# Substitutions in a minibinder against a Vibrio outer membrane protein

The target is an outer membrane protein beta-barrel domain-containing protein from Vibrio.

Target sequence: MKKIMLACSTLLLSQPVFAEKMGELPNYFYLGAGTIAFDVSAYGDNSGSELSTPNFTIGFGKNFNEHVAVEGLFRYTQNEVTNSTAGTSLNLDYYQAGVSALLSTGNLGDTPISLFGRLSGLITQANMYDVTNNAVKISEEAGMIFNVGGGLGWDMGQNFWLKAEYVYSFADAGFDDFYDKYSGFQLSIGKQF

Starting binder: SEEALYEIFKEVGKAMLKRMTADGNPELKEILLQMLRKGKEMAAGDPKLVEVVQELIEYLENN

Here is the predicted structure of the unmutated complex.
């Protein structure tokens, strides 16, 4: 927790300075929610389910033009993995902070619809807890996880937008294998100011 | 309508914050407050968005 709080604060506080050096301040803010499914094969073949619980994102970014944006973001994911045969459960808490680059088509023709892709680098603190005693942390790990994503954007007017995105983790650095593979769907709403 | 979009943004924000803080984790709550306060500063040129973000801050401070 303390490592991710420090990393998150550093990224948030330095994003306006970075944008200012490039001559641009952040000009949008967004909230996102979705599901992430982890590859839980590392927890054994007797797992009864791979549960994906909602994750949440808050982010700030700058549209340099209709095609290119960069952003800083924080993501929180809580996921429960259950072994129904053994009657045991684990709680996974992922705190992530990092940066993304977005490429977009812009509005296709006269429609409010766009296609976009995203590449993200996320400092990640992962914690594992015994569900029957959620105050007891049994494992933790920190490192970098890299995501690729893509989907559709919808210009809602009034500088509001909606995005639907599929996200996939494709690489990591300094992170054990059983925490680093996931994918999921995300929906976000944002406002450009 | 513009007013409806700001209201939707606010209600989505409150629902998200409620879900994220359901476990009573004080460190997560502090991270969220830092992010919202920074977002409020960045959005200073949009008074309606500032008001929405301030309501999200107050929701989180009171819950």

All structures here are predicted, and every binding outcome is computed from them rather than measured.

## Contacts around target F29, K191 and F193

The first step changes binder E to M at position 27 and A to K at position 43, both in helix 2. E27 lies against target M1 and M5, and A43 against target F193. For this variant, the predicted affinity declines, and the starting sequence remains the working design. The variant cannot be placed reliably. A charged lysine may suit the aromatic F193 poorly, but either substitution could be responsible.

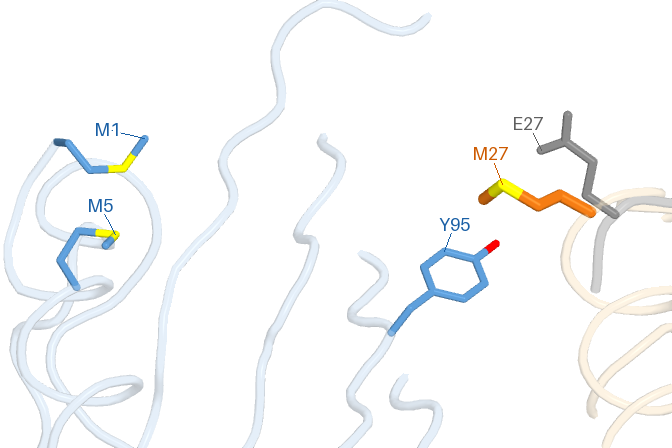
E to M at position 27 near target M1, M5 and Y95, with the old side chain gray, the new one orange and target residues blue. Dashes in these pictures mark polar contacts in a single prediction; the discussion ignores those that don't recur across predictions.

The next step changes F to L at position 9 and D to Y at position 46. F9, in helix 1, contacts target F29, L31, F160, I189 and G190, while the loop residue D46 forms a salt bridge with target K191. For binding, the pair is predicted to be strongly detrimental, and it is dropped. No dependable complex emerges. Leucine probably covers the hydrophobic patch less fully, and tyrosine lacks the charge for a salt bridge.

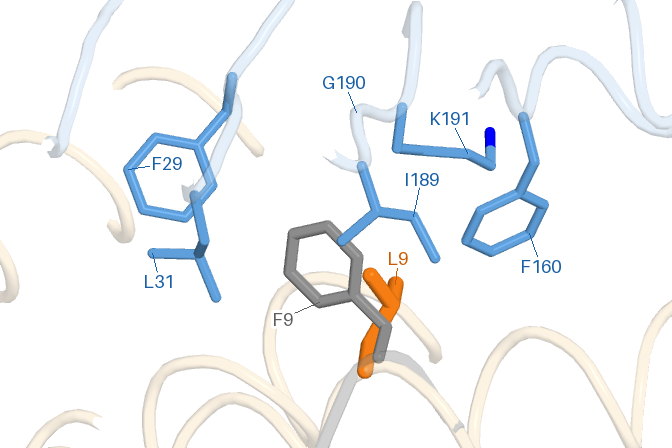
F to L at position 9, overlaid on the earlier pose, among target F29, L31, F160 and I189.

In helix 3, L to V at position 49 comes with V to I at position 53. L49 rests on target K191 and F193, and V53 grazes target F29. The prediction is a worse binder, which is not kept. Its placement is uncertain, though the shorter valine may fall short of the surface that leucine reaches.

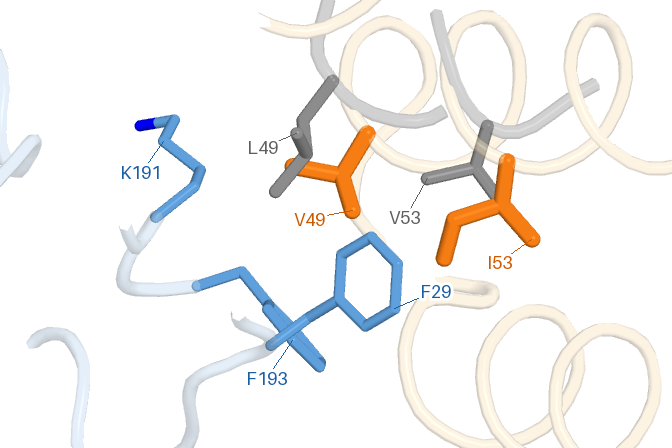
L to V at position 49 and V to I at position 53, beside target F29, K191 and F193.

Back in helix 2, M to R at position 42 accompanies A to L at position 43. M42 touches target P26, F60 and F193, and A43 shares F193. Predicted affinity holds about steady, so the working design stays. R42 keeps target P26 and hydrogen-bonds to the backbone of target L13, while L43 covers target F60 and F193. Binder D46 and V53 gain packing on target F193 and F29, respectively. Leucine seems to take over what methionine gives up, which could explain the even result.

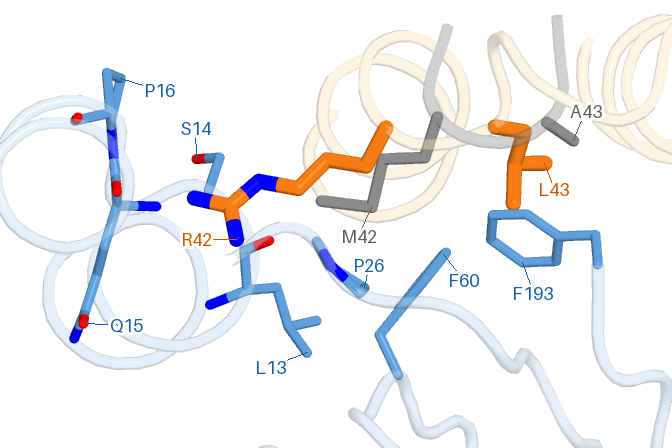
M to R at position 42 and A to L at position 43, with target L13, P26, F60 and F193.

Another step pairs F to V at position 9 with E to F at position 27. F9 sits on the patch around target F29 and F160, and E27 meets target M1 and M5. These substitutions are computed to be highly detrimental to binding and are discarded. No reliable binding position is found. Both smaller replacements for F9 accompany large losses, suggesting that its ring matters, although neither is tested alone.

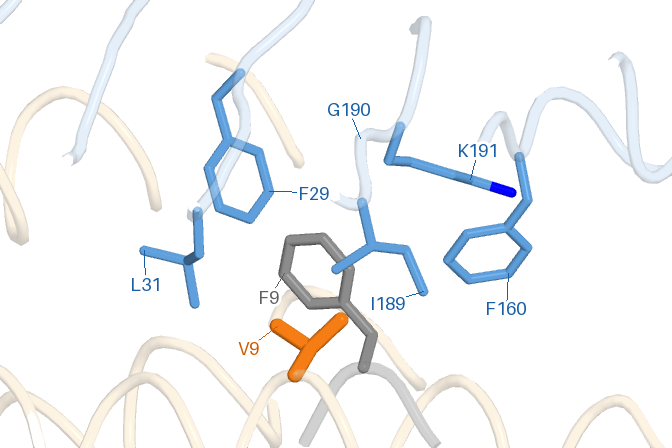
F to V at position 9, with target F29, L31, F160 and I189.

## Contacts around target F56, Y95 and F160

The next substitutions are M to I at position 20 and K to L at position 38. M20 contacts target F56, and K38 contacts target P16. The prediction is a better binder, and it becomes the working design. I20 touches target F56 and Y76, whereas L38 only brushes target L11, Q15 and F60. Binder M16, L17 and I31 gain contacts with target A33, F56 and Y95, respectively, and binder R19 loses F56. More hydrophobic packing across these strands may explain the gain, which cannot be assigned to one substitution.

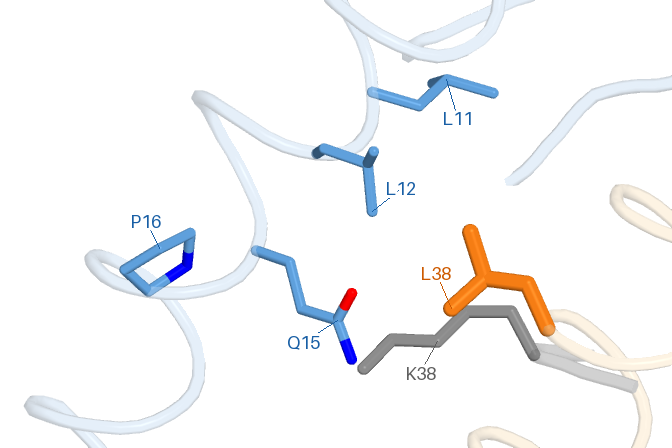
K to L at position 38, near target L11, L12, Q15 and P16.

On this background, G to T at position 13 is combined with L to V at position 28. G13 is in marginal contact with target L31, and L28 lies against target F74, Y76 and Y95. For this variant, the expected affinity declines sharply, and neither change is kept. The complex is too uncertain to read. Threonine may crowd a close approach that glycine allows, or valine may reach the aromatic rings less well.

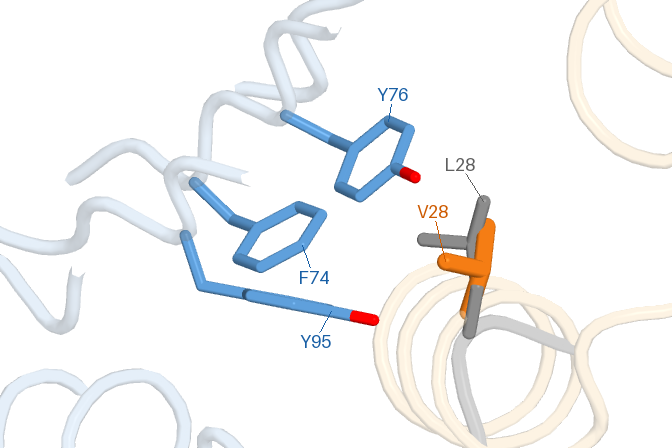
L to V at position 28, overlaid on the earlier pose, with target F74, Y76 and Y95.

The following step changes Y to D at position 6 and N to I at position 25. Y6 leans on target F160 and K191, and the loop residue N25 hydrogen-bonds to target Y95. For modelled binding, the pair is severely detrimental and is set aside. No trustworthy pose results. Aspartate removes an aromatic surface and the isoleucine side chain cannot hydrogen-bond, so either could plausibly account for the loss.

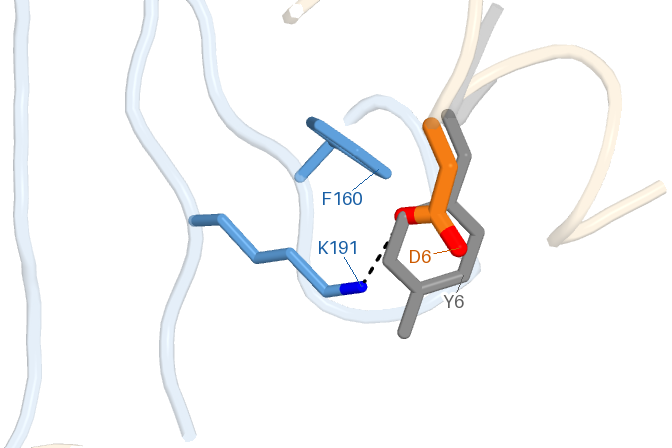
Y to D at position 6, beside target F160 and K191.

Next come L to I at position 5 and L to Y at position 49. L5 contacts target Q158 and F160, and L49 contacts target K191. The computed result is a far worse binder, leaving the working design unchanged. The variant has no reliable placement. Shape may matter at both sites, since isoleucine branches closer to the helix backbone and tyrosine is bulkier than leucine.

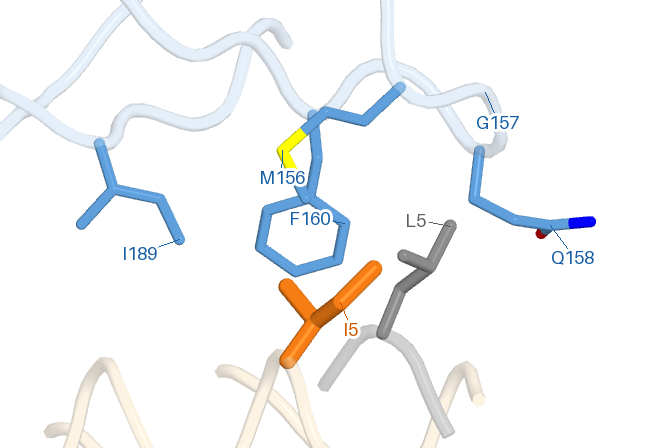
L to I at position 5, with target M156, Q158 and F160.

In helix 2, E to K at position 27 is paired with I to T at position 31. E27 now only grazes target M1, while I31 rests on target F74 and Y95. For this variant, the predicted affinity improves greatly, and both substitutions enter the working design. The binder shifts, with T31 still on target Y95 and K27 lacking a stable partner. Binder Y6 gains a hydrogen bond to target K191, and binder V12 and M35 gain packing on target I189 and F56, respectively. Binder N25 loses its hydrogen bond to target Y95, and binder L28 leaves target F74 and Y95. The benefit may come from this reseating more than from either side chain's own contacts.

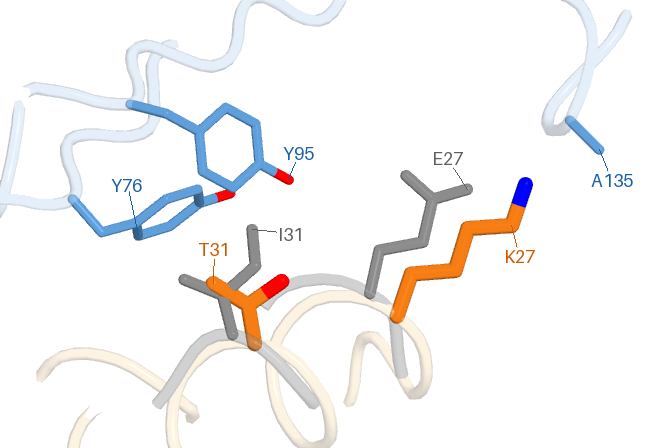
I to T at position 31 and E to K at position 27, with the old binder overlaid on the new pose, near target Y76, Y95 and A135.

A further step changes L to F at position 5 and T back to I at position 31. L5 touches target M156, Q158 and F160, and T31 touches target Y95. The combination is predicted to be detrimental to binding and is not retained. The binder sits differently: F5 occupies the patch around target F29, L31 and I189 that binder F9 holds in the working design, and I31 merely skims target M5, A97 and I123. The new ring may draw helix 1 out of position, though the reversion could also contribute.

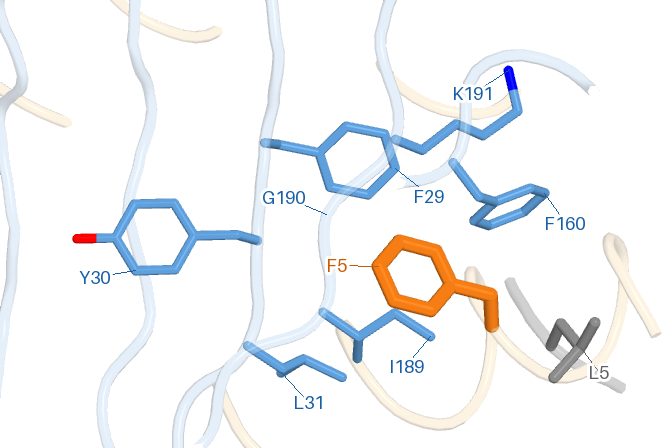
L to F at position 5, with the old binder overlaid on the new pose, among target F29, L31, F160 and I189.

## The strand surface from target P54 to F193

The next step combines M to I at position 16 with G to M at position 39. M16 spans target L31, G32, A33 and F56, and G39 scarcely reaches target F29 and I58. The prediction is a much worse binder, and the pair is dropped. In a shifted pose, I16 contacts target L31, F56 and I58, and M39 contacts target F29 and F60. Some contacts form elsewhere, but binder V12, L17 and I20 lose target I189, F56 and P54, respectively. Isoleucine may fit the shallow surface at target G32 and A33 poorly, or bulk at position 39 may displace the binder.

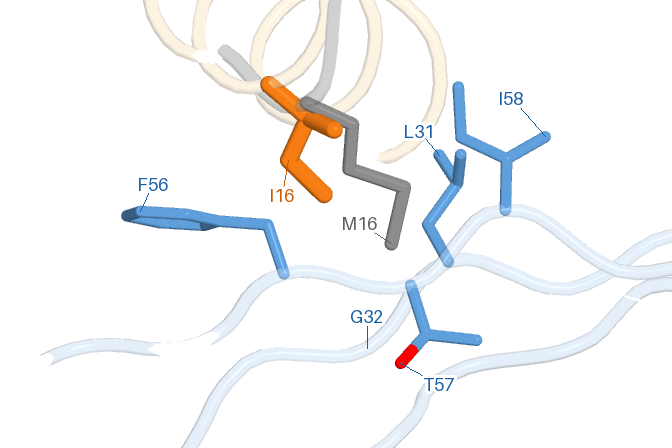
M to I at position 16, with the old binder overlaid on the new pose, near target L31, G32, F56 and I58.

D to N at position 23 is then tried with A to M at position 43. The loop residue D23 lightly touches target Q78, and A43 sits on target F29. For this variant, the modelled affinity declines steeply, so the working design stands. N23 brushes target Y76, D93 and Y95, and M43 covers target F29, F60 and F193. The binder moves, gaining some contacts but losing those of L5, V12 and M16 with target Q158, I189 and A33, respectively. That movement may be the cost. Size at position 43 is an incomplete explanation, since leucine is tolerated there alongside R42.

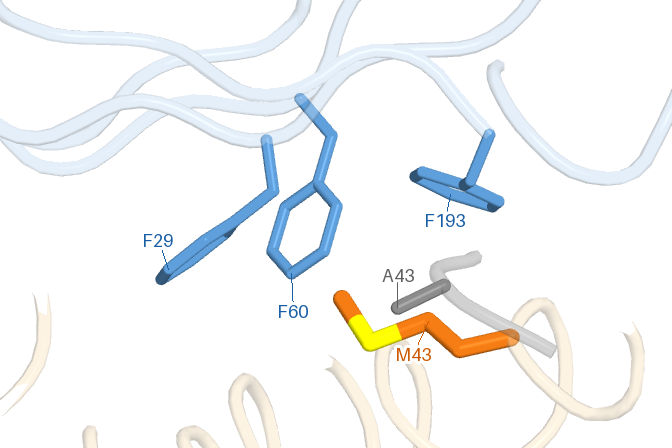
A to M at position 43, with the old binder overlaid on the new pose, beside target F29, F60 and F193.

Another step changes Y to W at position 6 and D to W at position 46. Y6 lies against target F160 and K191 and hydrogen-bonds to the latter, while D46 forms its salt bridge with the same lysine and touches target F193. For binding, the pair is expected to be strongly detrimental, and it is discarded. W6 contacts target F160, K191 and F193, and W46 contacts target P26 and F193. Both polar bonds to target K191 disappear, binder M42 loses target F29 and I58, and binder I20 loses target N55. The larger rings apparently cannot compensate.

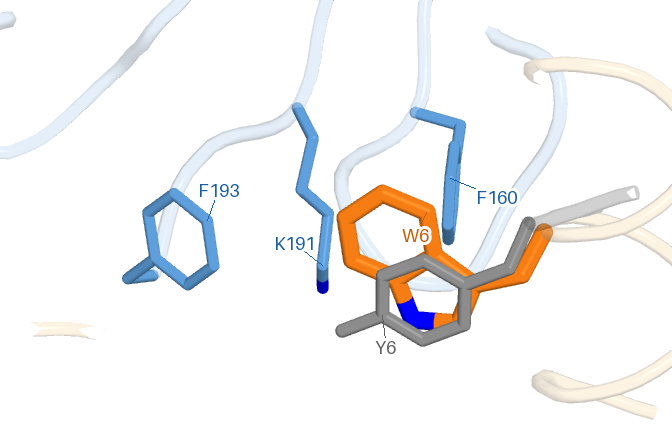
Y to W at position 6, with target F160, K191 and F193.

In helix 1, I to V at position 8 accompanies I back to M at position 20. I8 grazes target M156 and I189, and I20 rests on target P54, N55 and F56. The prediction is a better binder, and both substitutions are kept. V8 and M20 have the same partners as their predecessors, and binder M42 adds target G59. These contacts do not readily explain the gain.

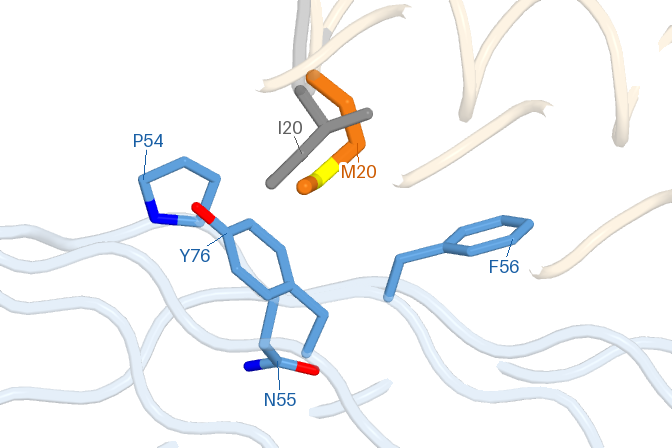
I to M at position 20, near target P54, N55, F56 and Y76.

## The interface as a whole

The best design overall is: SEEALYEVFKEVGKAMLKRMTADGNPKLKETLLQMLRLGKEMAAGDPKLVEVVQELIEYLENN

It is predicted to bind far better than the start, with a confidently modelled interface. It carries I to V at position 8, E to K at position 27, I to T at position 31 and K to L at position 38, while position 20 is methionine again. In this model, K27 hydrogen-bonds to target Y129, T31 contacts target Y76 and Y95, and L38 contacts target S9 and I58.

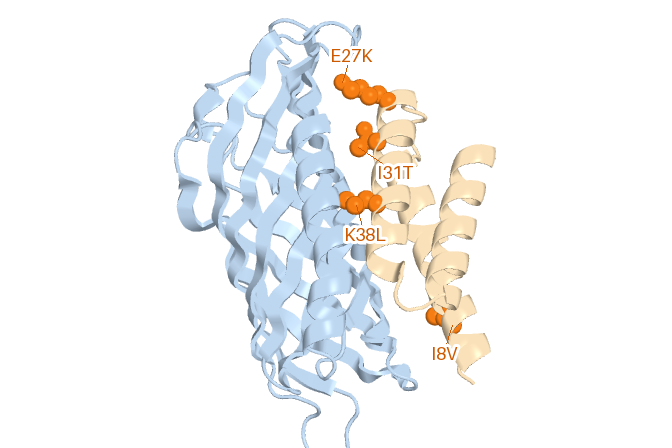
The final complex, with the target pale blue, the binder pale orange and side chains that differ from the start as orange spheres.

The predictions favor broad hydrophobic coverage of the target's strands, although every step changes two residues, so preferences at single positions remain inferences. In binder helix 1, they favor leucine at 5 beside target F160, phenylalanine at 9 on target F29, L31 and I189, and a flexible methionine at 16 over target G32 and A33. Binder L17, M20, L32, M35 and L36 surround target F56, and position 20 also accommodates isoleucine. Binder L28, M42 and L49 extend the nonpolar face across target Y76, F60 and F193, respectively.

The favored polar contacts center on target K191, which takes a hydrogen bond from binder Y6 and a salt bridge from binder D46. Lysine at 27 together with the small, polar threonine at 31 gives the largest predicted gain.

The predictions disfavor variants that shrink binder F9 or L28, replace L5, M16 or L49, enlarge G13 or G39, or remove the polar partners of target K191. Extra bulk is no dependable route to better predicted binding, because a larger side chain can gain contacts of its own while the binder loses others elsewhere.